Q: The target is calmodulin, and the binder is a 67-residue minibinder.

Target sequence: MEDAFTEEQIAEFKEAFRIFDKDGDGTISTKELGTVLRSLGQNPTEAELQDMITEVDANGNGTIEYPEFLTMMSKKMKDSDTNEAEMREAFRLFDKDENGFISADELRHIMTNLGERLTEEECFEMIKEADVDGDGQINYEEFIKMMSSK

Starting binder: SPRERRREIAAVSEFAFRIFERGYRRPEYARLLLRIVRSLYEQSLGDPELAGIIERYYREMIRLRNQ

A model of the two together, with the target as the first chain:
Amino acid sequence: MEDAFTEEQIAEFKEAFRIFDKDGDGTISTKELGTVLRSLGQNPTEAELQDMITEVDANGNGTIEYPEFLTMMSKKMKDSDTNEAEMREAFRLFDKDENGFISADELRHIMTNLGERLTEEECFEMIKEADVDGDGQINYEEFIKMMSSK
Amino acid sequence: SPRERRREIAAVSEFAFRIFERGYRRPEYARLLLRIVRSLYEQSLGDPELAGIIERYYREMIRLRNQ
């Protein structure tokens, strides 16, 4: 029994895989991976999809076996947890005051250290895109929601 | 430190990309974000893995803008 997935999730994965396994041979094309993932409620970018194809198609033969797919999905969920930890560390890099928010001034400071001299207005515009409350700051939950594409 | 700088470049690049996905239809904003990601790519050339990640972000940003 796979520890990372419920029976319900496993059934969902099997059904999605079966729909695209047209020959019934237990494989699907790497070309179909994006479609399979979207049918499961995922929304990978093209860059993410290419990385996943490289990982799962270790043989380079253009096909994905169901066990390889399950391993990839388990690793993706584990990498998502790792990415969340990395995003919390990244948030702390921006939120130097540790007050739970990223301000335009903090973003401007980071950008200056990276060699980009943004105006305060430019930094505010970047913040505003993620700022649900319209207060000119991004809280941790807004940051994570944006970075996870949920 | 070099490790901290690498983390900052990676985090800011992803942040800029995700913001771009949400708001690229504003031309002034899209130009700003593309400039930032290009600059971060140039800073990453000594780290092929990081440079590859940022290059993929930049290509996707261009694709989205050309829709």

Where do they meet?

A: Mainly in calmodulin's C-terminal lobe, where the binder's first two helices cover a hydrophobic pocket. Target Phe94, Met111, Leu114, Met126, Phe143, Met146 and Met147 line it, and Glu116, Glu122, Glu125 and Glu129 form an acidic rim. All structures and binding changes here are computed predictions, not measurements.

Q: Is Ser39Arg with Gln43Phe bad news for the binder's predicted binding?

A: Yes, predicted binding suffers badly. In the starting design, binder Ser39 hydrogen-bonds to target Glu116, and binder Gln43 to the backbone of target Leu114. The mutant has no reliable placement, so its contacts are unknown. Phenylalanine cannot make that hydrogen bond and arginine may crowd the loop, but their effects can't be separated. The start remains the incumbent, the best design so far.

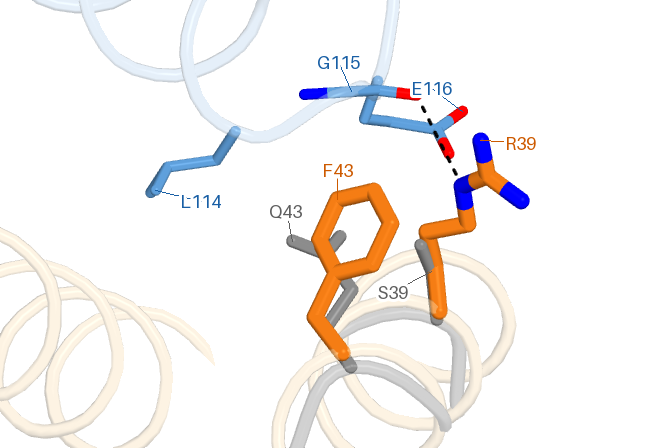
Ser39Arg and Gln43Phe near target Leu114, Gly115 and Glu116, with old side chains gray, new ones orange and target residues blue. Here and below, any dashes link polar atoms that lie close in one sampled model; some don't hold up in repeat predictions, and the text doesn't count them.

Q: Would you expect Ala11Val with Ile19Leu to loosen the hold?

A: No, the modelled hold tightens. Binder Ala11 only grazes the target, whereas valine rests against target Ala90, Leu93 and Phe94. Binder Leu19 keeps target Met126 and Met146 but gives up Glu129. Fuller hydrophobic packing at 11 is a plausible cause, though neither mutation appears alone. Both enter the incumbent.

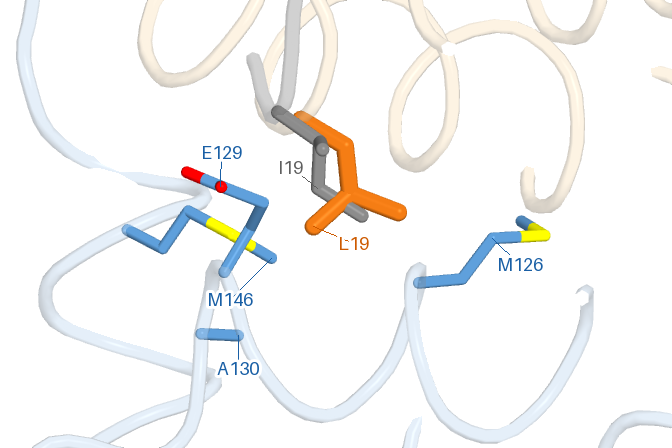
Ile19Leu beside target Met126, Glu129, Ala130 and Met146.

Q: What do Arg7Gln, Glu8Arg, Arg18Glu and Arg26Gln together do to predicted affinity?

A: They reduce it sharply. Binder Gln7 touches target Ala90, and binder position 8 moves from target Leu93 to Leu114. Binder Glu18 loses target Met146 but reaches Phe143 and pairs with Lys150. Binder position 26 trades salt bridges with target Glu125 and Glu129 for hydrogen bonds to Lys128 and Glu129. Shedding positive charge may suit this acidic target poorly.

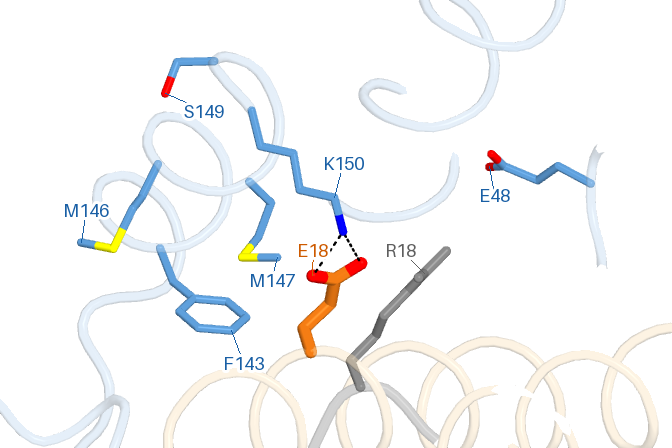
Arg18Glu among target Glu48, Phe143, Met146, Met147 and Lys150.

Q: How does computed binding shift, if at all, with Leu40Phe?

A: It hardly shifts. Binder Leu40 lies against target Leu114, and the larger ring also reaches Met111 and Glu116. There seems to be room for it, but the extra contact brings no clear benefit, so the incumbent keeps leucine.

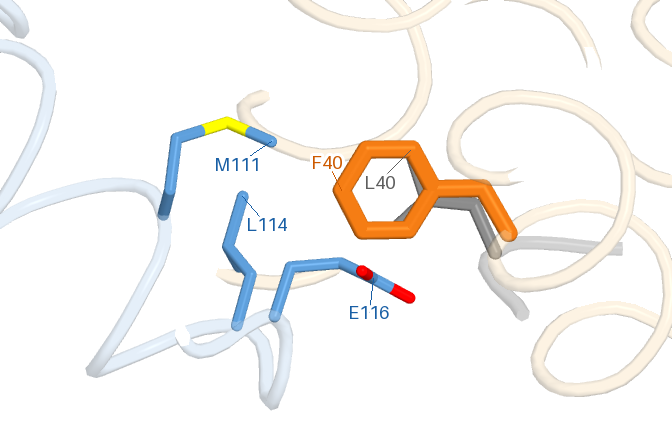
Leu40Phe beside target Met111, Leu114 and Glu116.

Q: Is Tyr29Leu bad news?

A: No, good news: predicted binding rises. Binder Tyr29 spreads over target Glu125, Met126 and Glu129, while leucine keeps just the last two. The backbone of binder Gly23 also gains a hydrogen bond to target Glu129. The smaller side chain may let the helices settle better against the rim. Leu29 joins the incumbent.

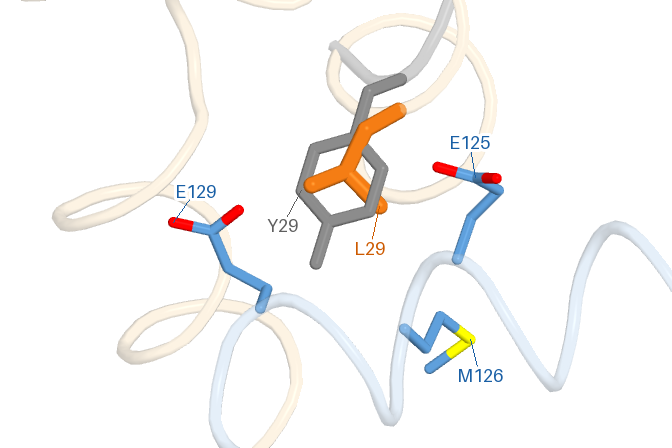
Tyr29Leu beside target Glu125, Met126 and Glu129.

Q: Would you expect Gly23Ala with Pro27Arg to loosen the hold?

A: No, the predicted hold is about the same. Binder Ala23 leans on target Glu129 in place of glycine's backbone hydrogen bond, and binder position 27 has no lasting target contact either way. Binder Arg26 loses a repulsive neighbor, target Lys128, while binder Arg35 loses a salt bridge to target Glu122. These changes may cancel, and neither mutation is kept.

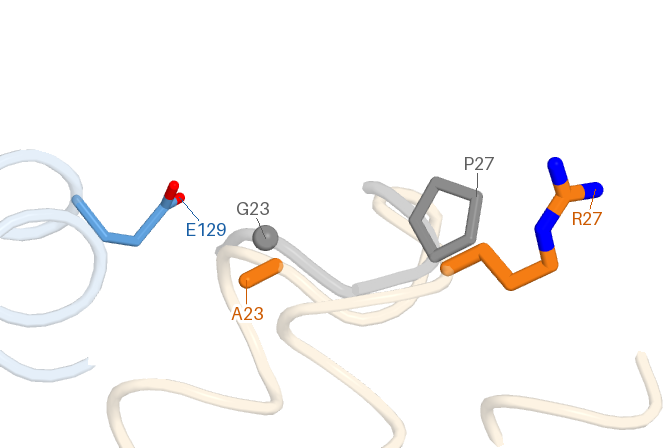
Gly23Ala and Pro27Arg, with target Glu129.

Q: What do Ser1Gly and Arg31Asp do to affinity?

A: They leave predicted affinity essentially alone. Neither binder position engages the target before or after, which probably explains why even a charge reversal passes unnoticed. The incumbent stands.

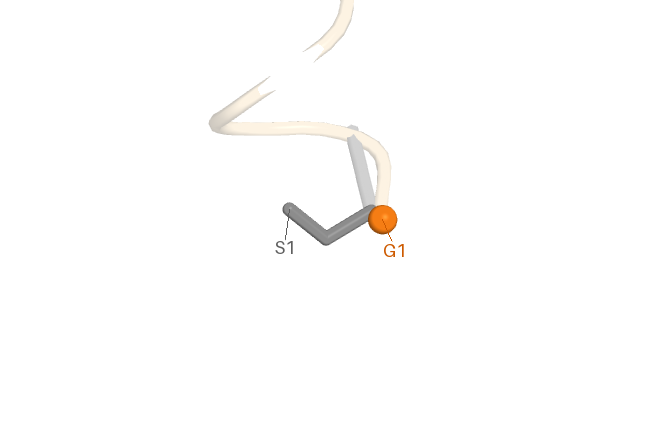
Ser1Gly, with no target residue near enough to draw.

Q: How does binding shift with Leu40Phe now that the binder carries Leu29?

A: Again, computed binding barely moves. The ring once more adds target Met111 and Glu116 to its Leu114 contact, and binder Arg5 also meets target Leu114. More contact need not mean a better interface, and Leu40 stays.

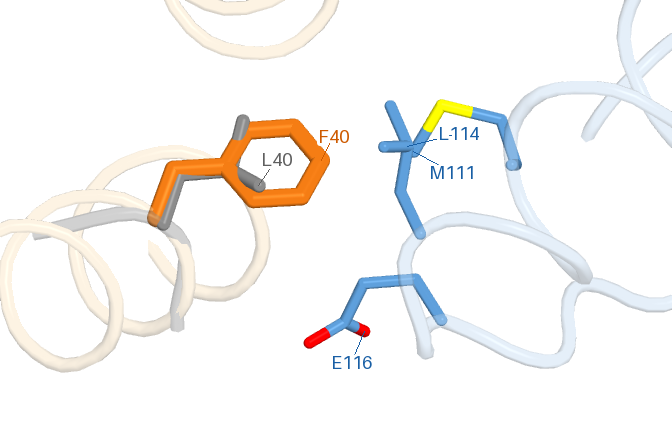
Leu40Phe with target Met111, Leu114 and Glu116.

Q: Is Arg5Gln with Arg35Ile bad news?

A: Yes, predicted binding suffers heavily. In the incumbent, binder Arg5 hydrogen-bonds to the backbone of target Asn113, and binder Arg35 forms salt bridges with target Glu116 and Glu122. The mutant finds no dependable position, so whether lost interactions or the new side chains are responsible is unclear.

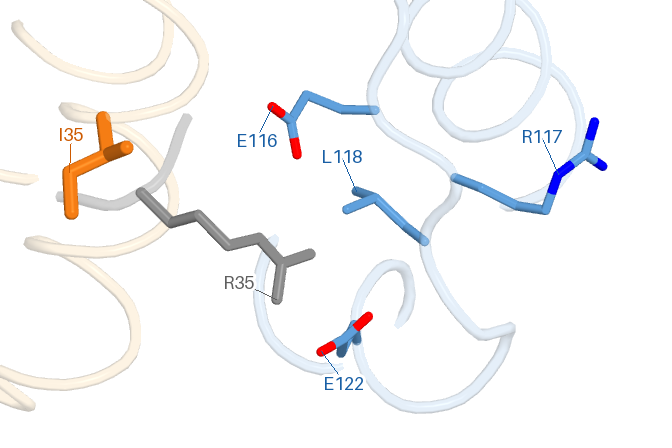
Arg35Ile laid onto the earlier design's pose, near target Glu116, Arg117, Leu118 and Glu122.

Q: Would you expect Ile9Leu to loosen the hold?

A: No, the modelled hold is much the same. Binder Ile9 brushes target Leu114, and leucine sits more fully against it. Binder Arg18 also gains a hydrogen bond to the backbone of target Ser149. These additions at the edge apparently count for little, and Ile9 stays.

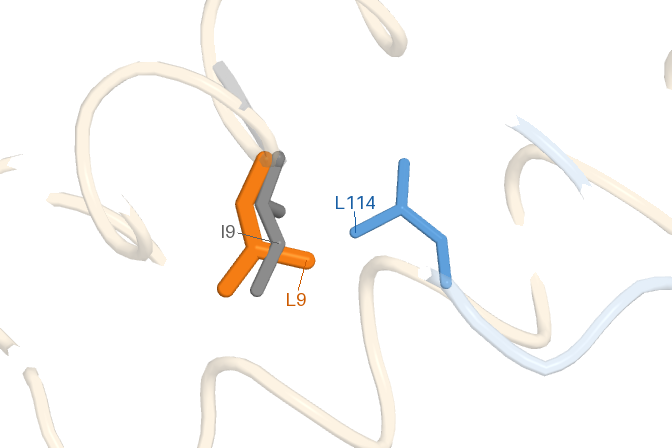
Ile9Leu beside target Leu114.

Q: What do Arg18Tyr and Leu29Val do to affinity?

A: They reduce predicted affinity greatly. Binder Tyr18 still lies on target Met146 and Met147 but lacks arginine's charge and its hydrogen bond to target Ser149. Binder Val29 keeps target Glu129 but loses Met126, suggesting valine is too short. Binder Val11 also loses target Leu93. Either mutation could be responsible.

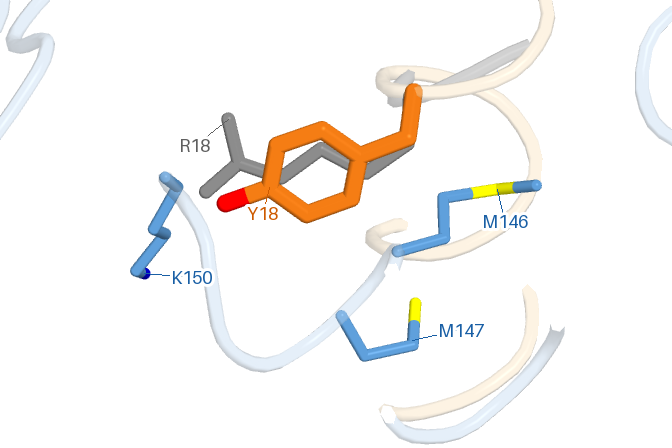
Arg18Tyr near target Met146, Met147 and Lys150, with the old binder laid onto the new pose.

Q: How does binding shift with Val11Leu, Val12Glu, Arg18Glu and Ser39Arg?

A: Predicted binding shifts far downward, and no trustworthy pose emerges. In the incumbent, binder Val12 nestles among target Phe94, Met111 and Leu114, where burying a charge would probably be costly. But the mutant also enlarges binder Val11 beside target Leu93, reverses the charge of binder Arg18 and replaces binder Ser39, the partner of target Glu116, so the cause is unresolved.

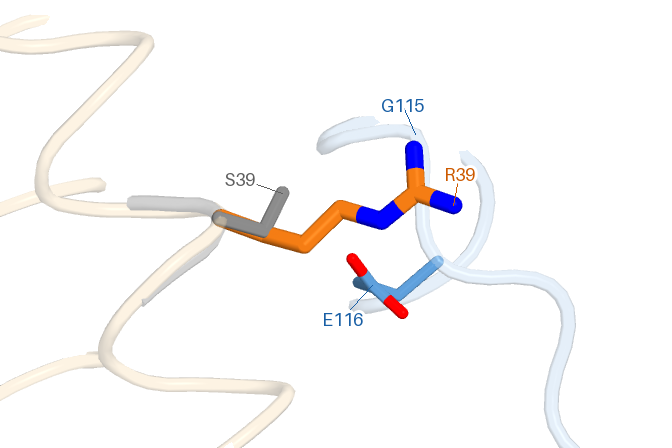
Ser39Arg laid onto the earlier design's pose, near target Gly115 and Glu116.

Q: Is Arg35Ser bad news?

A: No, it's neutral news for predicted binding. The binder loses its salt bridges from this position to target Glu116 and Glu122, and serine makes no lasting contact. Exposed charge pairs compete with water and often contribute little. Their loss alone therefore seems unable to explain the Arg5Gln and Arg35Ile result. The incumbent keeps Arg35.

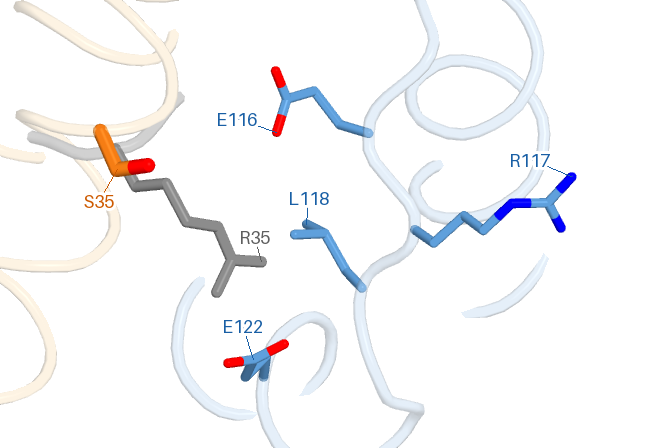
Arg35Ser near target Glu116, Arg117, Leu118 and Glu122.

Q: Would you expect Arg5Gln with Glu8Leu to loosen the hold?

A: No, the computed hold is roughly unchanged. Binder Gln5 gives up the hydrogen bond to target Asn113, while binder Leu8 keeps target Leu93 and adds Ile110 and Leu114. Either both changes are minor or the new packing offsets the lost bond. Neither is kept.

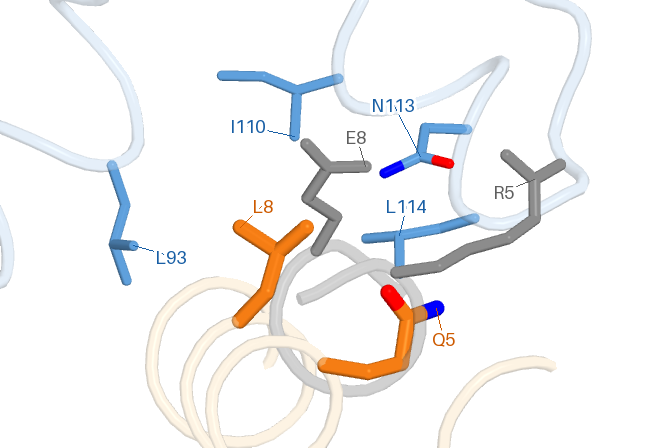
Glu8Leu and Arg5Gln near target Leu93, Ile110, Asn113 and Leu114.

Q: What does Arg7Ile do to affinity?

A: It reduces predicted affinity. Binder Arg7 rests on target Glu89, whereas isoleucine contacts Ala90. Binder Glu8 and Val11 both lose target Leu93, and binder Phe15 loses target Phe94. The branched side chain may nudge the first helix out of its seat, a cost that a new salt bridge from binder Arg3 to target Glu89 doesn't repay.

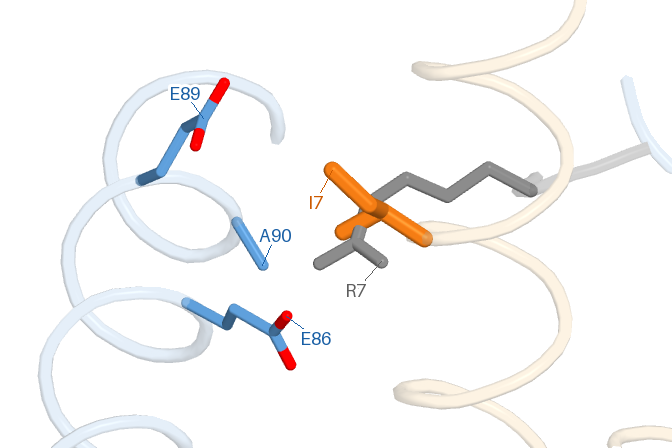
Arg7Ile near target Glu86, Glu89 and Ala90.

Q: How does binding shift with Leu19His, Arg26His, Leu32Pro and Arg35Lys?

A: Predicted binding drops steeply, leaving no credible pose. In the incumbent, binder Leu19 and Leu32 both touch target Met126, and binder Arg26 and Arg35 pair with rim glutamates. Proline could break the second helix, and histidine is a polar substitute at 19 and a mostly uncharged one at 26. Lysine at 35 looks milder, but no single cause is established.

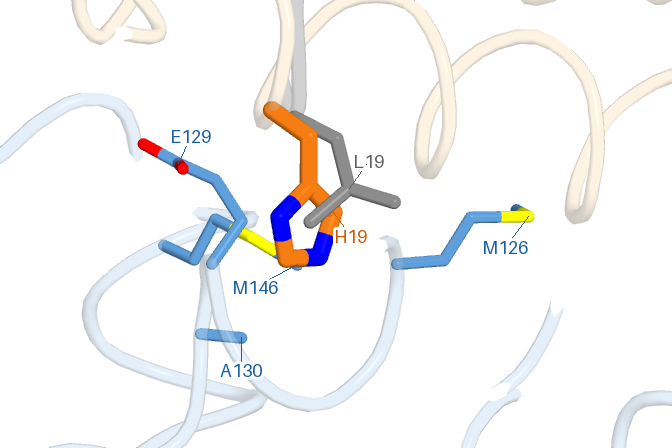
Leu19His laid onto the earlier design's pose, near target Met126, Glu129, Ala130 and Met146.

Q: Is Arg7Asn bad news?

A: No, modelled binding stays about level. The binder loses its contact from position 7 to target Glu89, and asparagine makes no steady replacement. This suggests the Arg7Ile penalty comes from adding isoleucine rather than removing arginine. Arg7 stays.

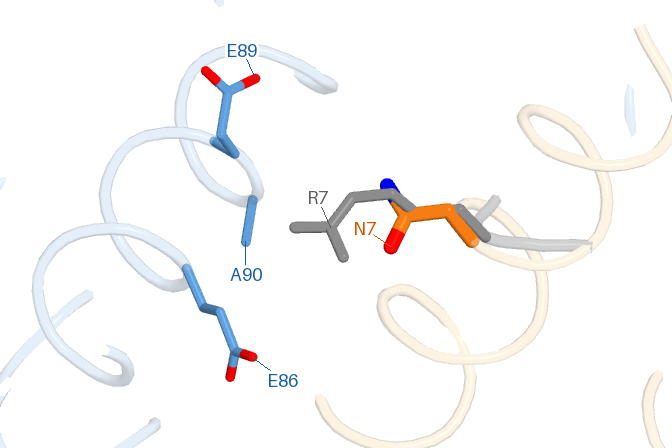
Arg7Asn near target Glu86, Glu89 and Ala90.

Q: Would you expect Ala16Val, Leu19Ile, Arg31Asp and Leu40Phe to loosen the hold?

A: No, the predicted hold tightens. Binder Val16 just reaches target Met126, which alanine does not. Binder Ile19 keeps leucine's partners, Asp31 stays clear of the target, and Phe40 adds target Met111. Binder Phe15 gains target Leu107, although binder Val11 loses target Phe94. Leu40Phe and Arg31Asp each appear in neutral mutants, so the gain may come from positions 16 and 19 or from the combination. All four enter the incumbent.

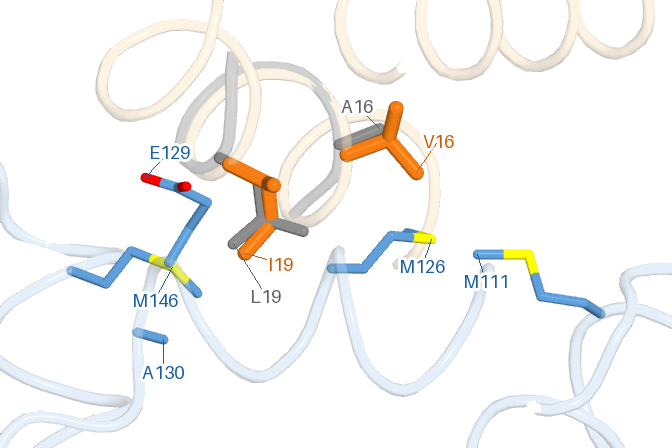
Leu19Ile and Ala16Val near target Met111, Met126, Glu129, Ala130 and Met146.

Q: What do Glu8Tyr, Glu14Trp, Phe15Trp and Leu33Tyr do to affinity?

A: They cut predicted affinity drastically, and the binder has no convincing placement. In the incumbent, binder Phe15 fills the pocket, while binder Glu8, Glu14 and Leu33 touch target Leu93, Met147 and Met126 respectively. Enlarging all four may overfill the interface, though no one ring can be blamed.

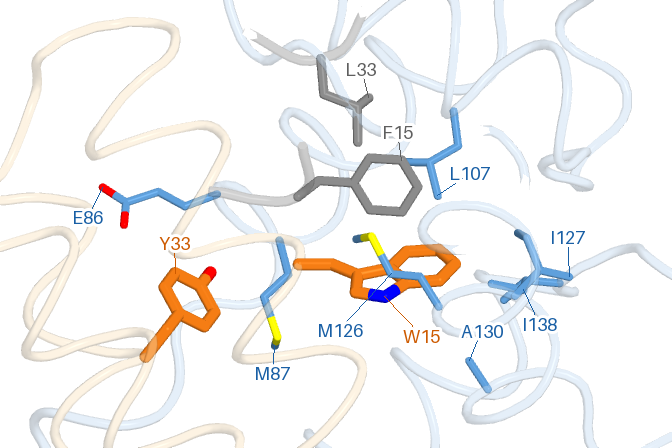
Phe15Trp and Leu33Tyr near target Leu107, Met126, Ile127, Ala130 and Ile138.

Q: Which design is best overall?

A: The incumbent carrying Ala11Val, Ala16Val, Tyr29Leu, Arg31Asp and Leu40Phe, with position 19 back to isoleucine. Its predicted binding is far better than the start's, and its interface is confidently modelled.

Final binder: SPRERRREIAVVSEFVFRIFERGYRRPELADLLLRIVRSFYEQSLGDPELAGIIERYYREMIRLRNQ

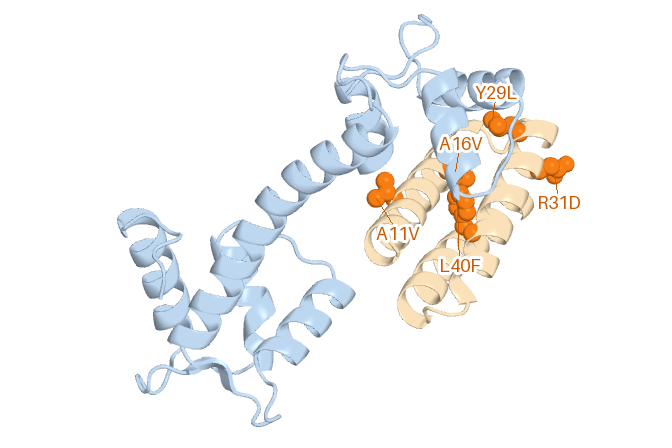
The final complex, target pale blue and binder pale orange, with side chains that differ from the start as orange spheres.

Q: What does this target want from a binder?

A: The predictions favor a snug hydrophobic core. Binder Phe15 sits among target Phe94, Leu107, Ile138, Phe143, Met146 and Met147, with valines at binder positions 11 and 12 alongside. Binder Ile19, Leu29, Leu32 and Leu33 surround target Met126, with Val16 nearby, and leucine at 29 is the one gain traced to a single mutation. Binder position 40 accepts leucine or phenylalanine against target Leu114.

Around that core, the favored designs keep binder Arg18 over target Met146 and Met147, Arg26 paired with target Glu125 and Glu129, and Ser39 and Gln43 hydrogen-bonded near target Leu114 and Glu116. These positions change only alongside others, so their individual worth is uncertain. Binder Arg7 and Arg35 can each give way to a small polar residue.

The predictions disfavor isoleucine at binder position 7. Less certainly, since the evidence comes from combined mutations, they disfavor charged or polar residues in the core, proline within the second helix, valine at 29, arginine at 39 and several bulky aromatics added at once.